# Minibinder mutants against a Crinkler effector domain protein

The target is a Crinkler effector protein N-terminal domain-containing protein from Agaricomycetidae.

Target sequence: MSGTLDLNCLVLGHDPSHIFPIEIGESKTVGALKKSIKDEKRPAFDHVPADTLLPWKVSIPVNRNLNENLSKLNFVDEDLLLPVKRLSGVFSDQPEDEHLHIIVRVLPAESQPQLNLNCLVLDDDTSRIFLIEIAERKTVGALRKAIKDEKEHAFQHVDADALLLWKIFLPIN

Starting binder: NWRVVKEELSEDTLRRLAKAFYKLYREAGNDDPDLTFENVLARVKKSIIAVEGGEILAEFNRRFQ

Computed backbone of the complex, before any changes:
């Protein structure tokens, strides 16, 4: 054994002709696998963050019944491969040739949970309210950077980390 | 979603925020007879909390007490 795994991958819902191989060290993590999958699917995945790739371990013979066999699988969250898990912990040895080994679900950018935040710099007129679109799972630090970028002129001398944020929930209608 | 730069909010700052919200309510065509400046000020005071670190969803679900 060379310490390398050859994994046949397919994006859920794609035709079996789109099965693609990933060669990756067994000591690497599932997180590294997701990055390799993203890189292999360039340019189609250029705007797909690797952390939105959801992989499951399977072992399905690659034949004309593949789509039927896939439709019988139940992809529950408890079986999702966690990013920190090492591939040697997922595959004890090289899995069977001519099988599908990894099925990947891709969340499109539009389907990712996003927040639309109406923001106002203190003491600005209400005509200066601005919108920030940001994924729910991003950090408040990322939000500070997004705000600074949007208001670069106003905050050109302010580090994003120095921005003070307050939340207020007041339905207008 | 409002941003405030001071740790403690002065009454003057809170009233300026309430004025902005009151203007927004009126501009949106909300003619609710219970919508007064003092009512809006009370809502602002009750609703405003500091946003700190962590994930955005977790922070937005957090109550300050």

All structures and binding outcomes here are computed predictions, and none has been checked by experiment.

## 1. A20S/L57M/N61R

There is reason to expect that A20S/L57M/N61R makes binding neither appreciably stronger nor weaker. The changes add a hydroxyl to the binder's helix 1, and a flexible methionine and a positive charge to helix 3. Neither design settles convincingly on the target, so there are no contacts to compare. The starting design remains the current lead.

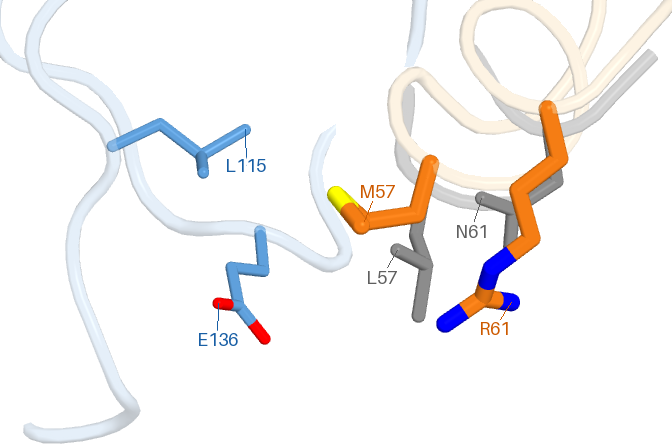
L57M and N61R near target L115 and E136, with old side chains gray, new ones orange and target residues blue. Here and below, any dashes link polar atoms that lie close in one sampled model; the text follows the consensus of the predictions, so the two can differ.

## 2. R3Y/S47N

R3Y/S47N leaves the binder with a tighter predicted hold. A credible complex now appears: Y3, in strand 1, rests against target C119, and N47, in helix 2, forms a backbone hydrogen bond with target F169. An aromatic ring may suit the target's strand better than a charged arginine, though neither change is tested alone. Both are carried forward.

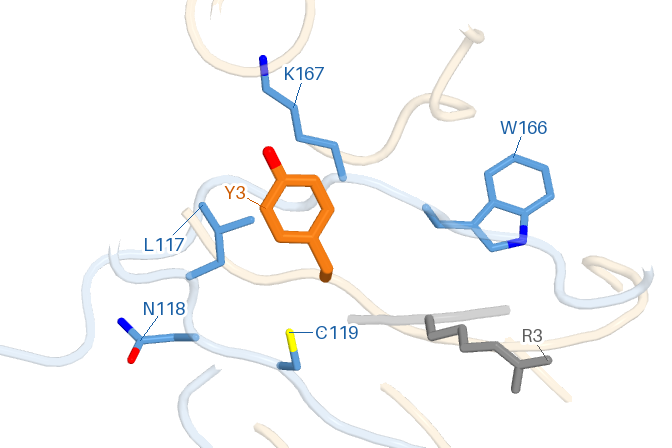
R3Y with target N118, C119 and W166, the old binder superposed on the new pose.

## 3. N1Q/V5G/F64Y

The N1Q/V5G/F64Y form is predicted to grip the target less tightly. In the current lead, strand 1 residues N1 and V5 only graze the target, while F64 in helix 3 lies against target I168 and F169. The mutant has no reliable placement, so the contacts cannot show which change is responsible. It is set aside.

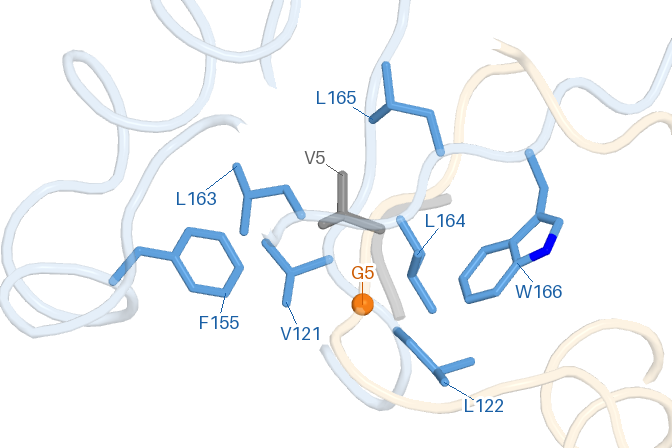
V5G among target L122, L164 and L165.

## 4. W2P/R16L/E38L

Placed in the current lead, W2P/R16L/E38L shifts predicted binding very unfavorably. Beforehand, W2 brushes target N118, W166 and K167, R16 in helix 1 leans on target L122, and E38 in helix 2 has no lasting partner. Afterward, no dependable complex forms. Proline lacks a backbone NH and may disrupt strand 1, but the other changes could also contribute. None is kept.

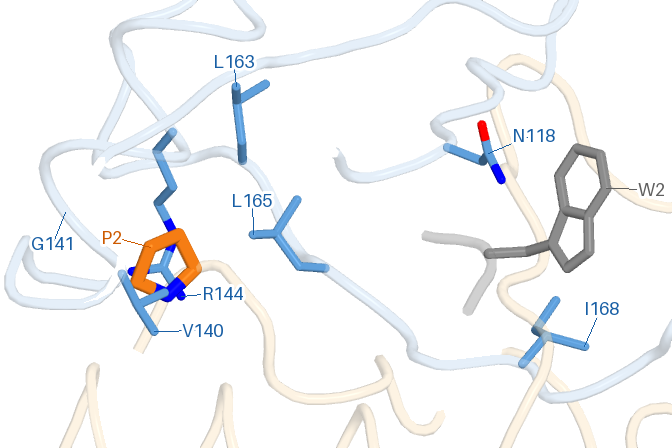
W2P with target N118, L165 and I168, the mutant superposed on the earlier design's pose.

## 5. V5G/I49L/V51A

Following V5G/I49L/V51A, predicted binding is enhanced. G5 forms a backbone hydrogen bond with target L164, which V5 only grazed. L49, in strand 2, keeps the backbone bond to target K167 while its packing moves from K167 to F169. Loop residue A51 gives up packing on target L165, W166 and K167, retains V140 and the backbone bond to L165, and accepts a hydrogen bond from R144.

Binder W2 now packs against target C119 and L165 and pairs with the L120 backbone, although binder L17, Y25 and R43 lose contacts. Smaller residues at 5 and 51 may let the backbones approach more closely. This mutant becomes the current lead.

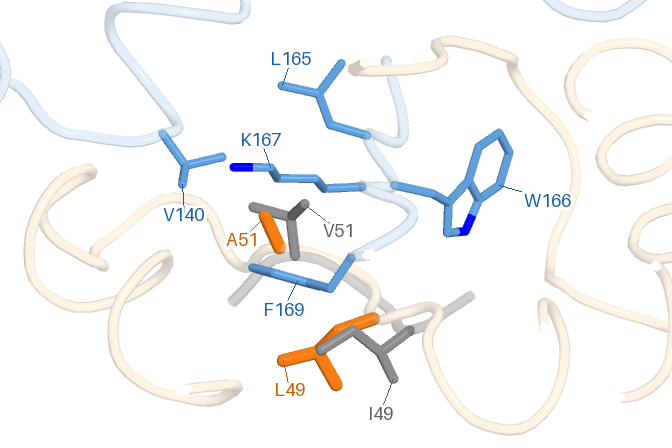
V51A and I49L with target V140, L165, K167 and F169.

## 6. N1Q/F64Y

N1Q/F64Y is expected to make binding much weaker. In the current lead, N1 skims target residues including N118 and I168, and F64 sits against target F169. Adding just a methylene and a hydroxyl leaves the binder without a trustworthy pose, which these contacts do not explain. The pair is rejected, as it was alongside V5G in mutant 3.

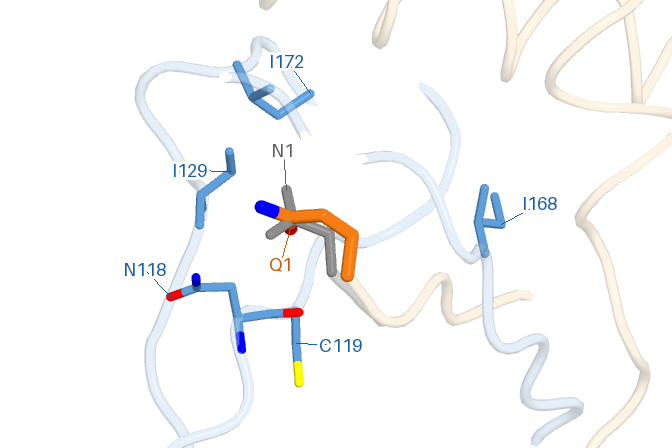
N1Q near target N118, I129 and I168.

## 7. K6R/A58Y/N61Y

K6R/A58Y/N61Y leaves the modelled hold far looser. Before the changes, loop residue K6 packs against target V158. In helix 3, A58 nestles against target E136 with a backbone bond, and N61 hydrogen-bonds to target K167. The mutant cannot be placed reliably. Two bulky rings may crowd helix 3, though K6R cannot be excluded as a cause. The current lead stands.

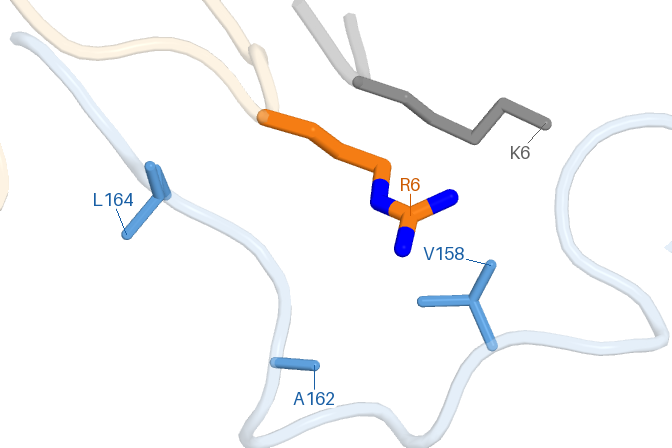
K6R beside target V158, A162 and L164.

## 8. T13V/N30I

The T13V/N30I form grips less tightly in the prediction. V13, in helix 1, packs against target W166 as threonine did. Loop residue N30 donated a hydrogen bond to the target I172 backbone, which the isoleucine side chain cannot do, and I30 only brushes that residue.

Binder N1, Y25 and R43 gain contacts, but V44 leaves target I168, and A51 and G53 lose their bonds to target R144 and G141. The missing amide at 30 is a plausible cause, though it is not isolated. Both changes are dropped.

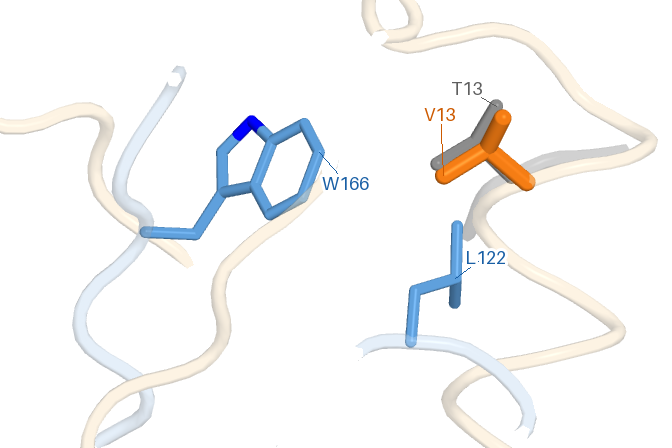
T13V with target L122 and W166.

## 9. N1Q/F21K/E52R

Introduced into the current lead, N1Q/F21K/E52R shifts computed binding favorably. Where N1 made only glancing contact, Q1 packs against target N118, hydrogen-bonds to its backbone and pairs main chains with I168. In helix 1, F21 lay against target I168, L170 and I172. K21 retains the L170 packing and adds a hydrogen bond to that residue's backbone. Loop residue R52, like E52, hardly engages target V140 and R144, and the bond from binder A51 to R144 disappears.

Glutamine's reach and lysine's greasy stem with a polar tip may suit these exposed backbone groups. N1Q also appears in mutants 3 and 6, so any benefit seems to depend on context. All three changes are carried forward.

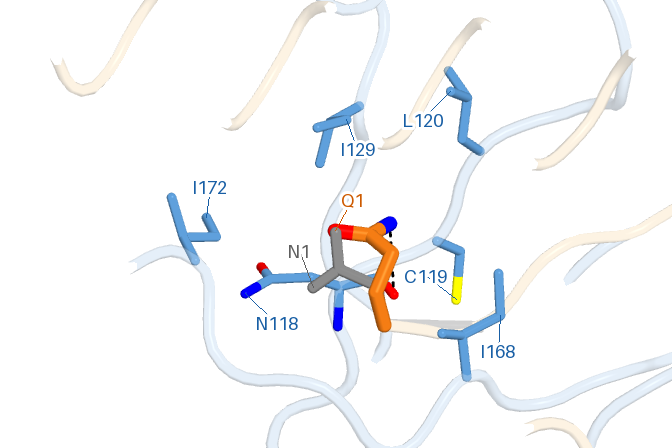
N1Q with target N118, C119 and I168.

## 10. N61Y/F64Y

After N61Y/F64Y, predicted binding is sharply reduced. Y61 lies against target K167 without asparagine's hydrogen bond, while Y64 keeps the packing on target F169. Binder Y25 gains target L170, but L57 loses L115 and E136, and G53 loses its backbone bond to G141. As in mutant 7, a ring at 61 may displace helix 3. The current lead is unchanged.

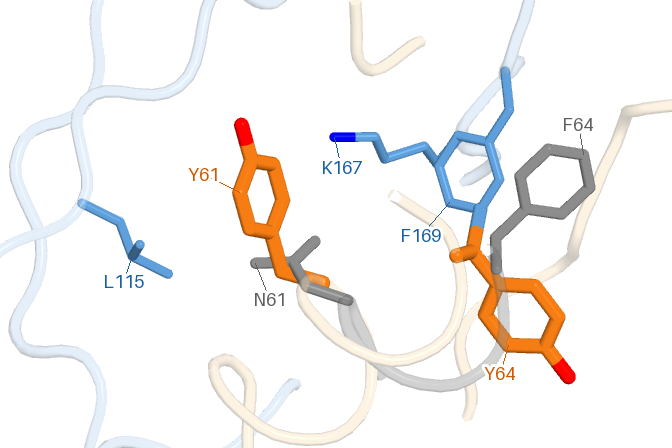
N61Y and F64Y with target L115, K167 and F169.

## 11. T13V/F64Y

There is reason to expect stronger binding from T13V/F64Y. T13 now only grazes target L122 and W166, whereas V13 packs against W166. Replacing a hydroxyl with a methyl plausibly suits the indole face. Y64 contacts target F169 just as phenylalanine did.

Both changes have appeared in weaker mutants, which casts more suspicion on N30I and N61Y, although the background sequences differ. The pair joins the current lead.

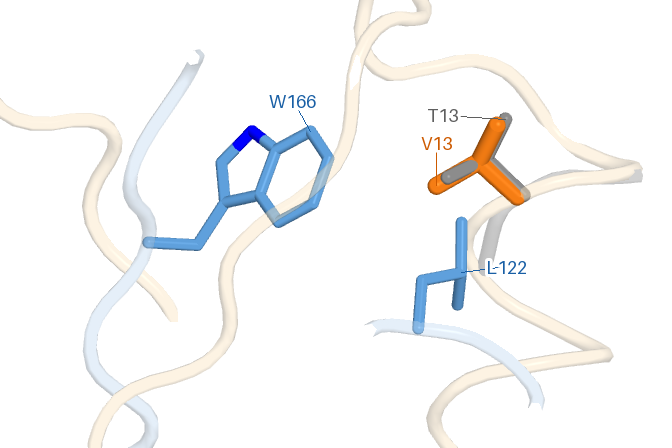
T13V with target L122 and W166, the old binder superposed on the new pose.

## 12. L17I/K45R/A58Y

L17I/K45R/A58Y loosens the predicted hold relative to the current lead. In helix 1, L17 spans target L122 and W166, but I17 packs on I168 instead, with binder V13 picking up L122. Position 45, in helix 2, has no persistent partner as either residue. Y58 loses alanine's packing and backbone bond with target E136. Either the altered branching at 17 or the bulk at 58 could be costly. The mutant is discarded.

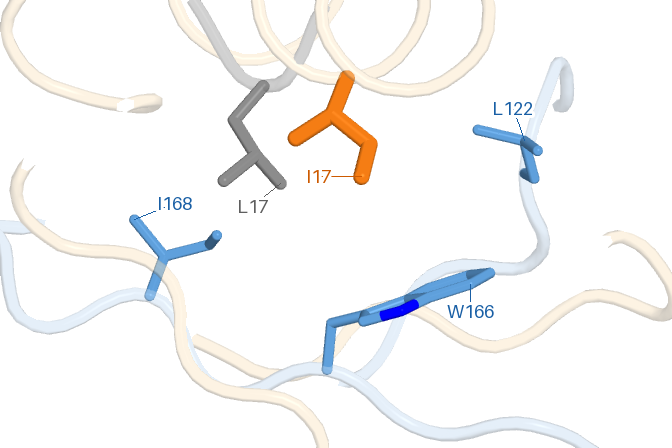
L17I among target L122, W166 and I168.

## 13. I56P/A58Y

The I56P/A58Y form is modelled as gripping less tightly. Loop residue I56 packs on target R137, whereas P56 only skims E136 through T139. This time Y58 keeps the E136 contacts and adds R137, so losing E136 cannot explain every A58Y result.

Binder A51, L57 and F60 gain contacts, but L57 leaves target L115 and N61 loses its bond to K167. Proline, tyrosine or both may reseat helix 3 less favorably. Neither is kept.

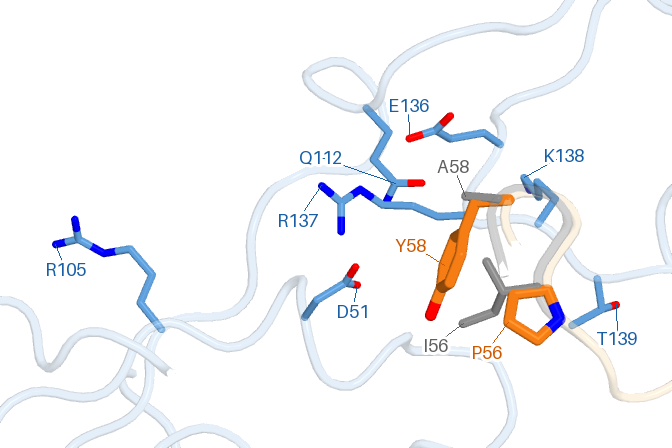
I56P and A58Y with target E136, R137, K138 and T139.

## 14. K6R/L17I/A58Y

Added to the current lead, K6R/L17I/A58Y shifts predicted binding unfavorably. R6 packs on target V158 as lysine did. I17 keeps target W166 but trades L122 for I168, and Y58 comes away from E136. The binder's loop rearranges: G54 replaces E55 as the backbone partner of target V140, and G53 loses G141. Q1 also loses its side-chain bond to target N118.

The L17I/A58Y pair shared with mutant 12 is the likelier cause. The current lead stays.

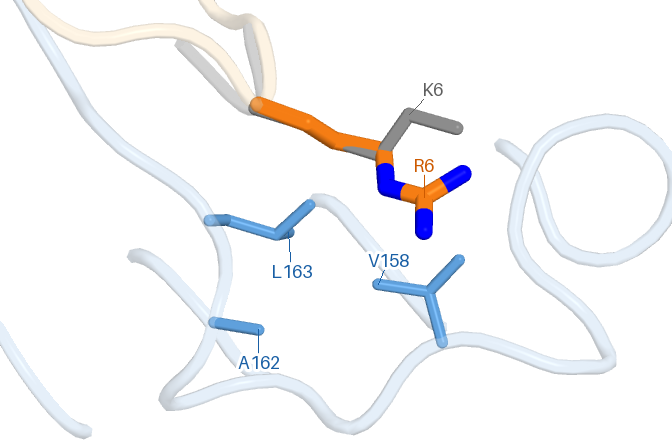
K6R with target V158, A162 and L163.

## 15. L9Y/Y25M

Following L9Y/Y25M, computed binding is reduced. Loop residue L9 packs against target W166, which the larger Y9 scarcely reaches. In helix 1, M25 contacts target I172 where Y25 contacted N173. Binder K21 gains target I168 but loses the hydrogen bond it makes to the P171 backbone in the current lead, and Q1 loses its side-chain contacts with N118. Leucine may fit the tryptophan better, though the two changes cannot be separated. Both are dropped.

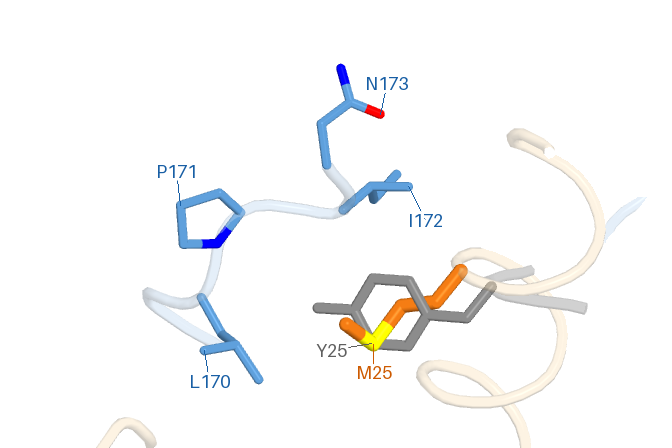
Y25M beside target L170, P171, I172 and N173.

## 16. L57S/F60Y

L57S/F60Y is expected to weaken binding greatly. In helix 3, L57 fills a site formed by target L115, I134, E136, K138, T139 and V140, with a backbone bond to K138. S57 engages only E136. F60 packs on target K167 and F169, whereas Y60 packs on L115 and L117 and makes a backbone hydrogen bond to K167.

Binder A51, G54 and E55 gain contacts, but A51 loses target V140, and K21 and Y25 lose P171 and N173. Removing a well-enclosed leucine probably matters, although F60Y may contribute. The mutant is rejected.

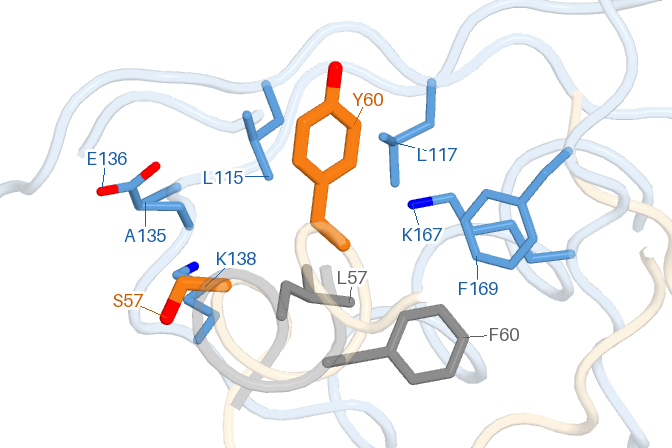
L57S and F60Y with target L115, L117, E136, K167 and F169.

## The final design and what the target wants

Mutant 11 is the best overall, carrying N1Q/R3Y/V5G/T13V/F21K/S47N/I49L/V51A/E52R/F64Y. Its predicted binding is far better than the starting design's, with a confidently modelled interface.

Final binder: QWYVGKEELSEDVLRRLAKAKYKLYREAGNDDPDLTFENVLARVKKNILAARGGEILAEFNRRYQ

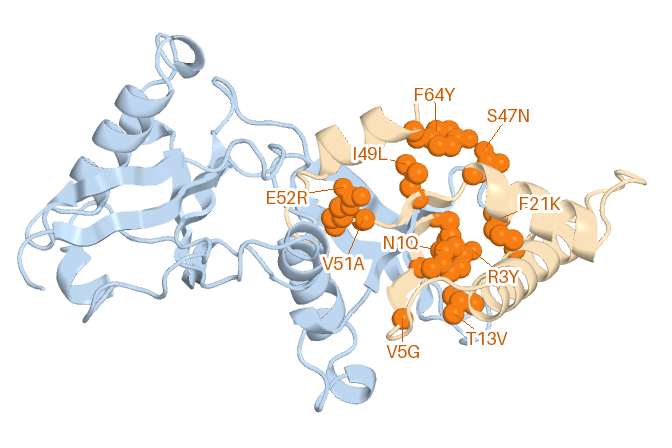
The final complex, with the target pale blue, the binder pale orange and side chains that differ from the start as orange spheres.

The predictions favor a binder that pairs backbones with the target's strands. Binder residues 1 to 5 pair along target N118 to L122 and L164 to I168, while N47, L49 and A51 pair with F169, K167 and L165. Small residues at 5 and 51 appear to suit this arrangement.

Nonpolar and aromatic side chains supply the modelled packing. Binder W2 and V4 reach target residues including L143, I147, F155 and L165, and Y3 covers L120 and I168. Aliphatic L9, V13, L17 and I48 surround target W166. L57 fills the site by target L115 and I134, while L49, F60 and Y64 meet F169.

Polar groups are favored around this core: Q1 at target N118, K21 at the P171 backbone and N61 at K167, with salt bridges from R16 and K23 to target D123 and D125.

The predictions disfavor mutants with proline at 2 or 56, tyrosine at 9, 58 or 61, isoleucine at 17 or 30, or serine at 57. Each was tested only in combination, and N1Q, V5G, T13V and F64Y show that one change can appear in both stronger and weaker predicted binders.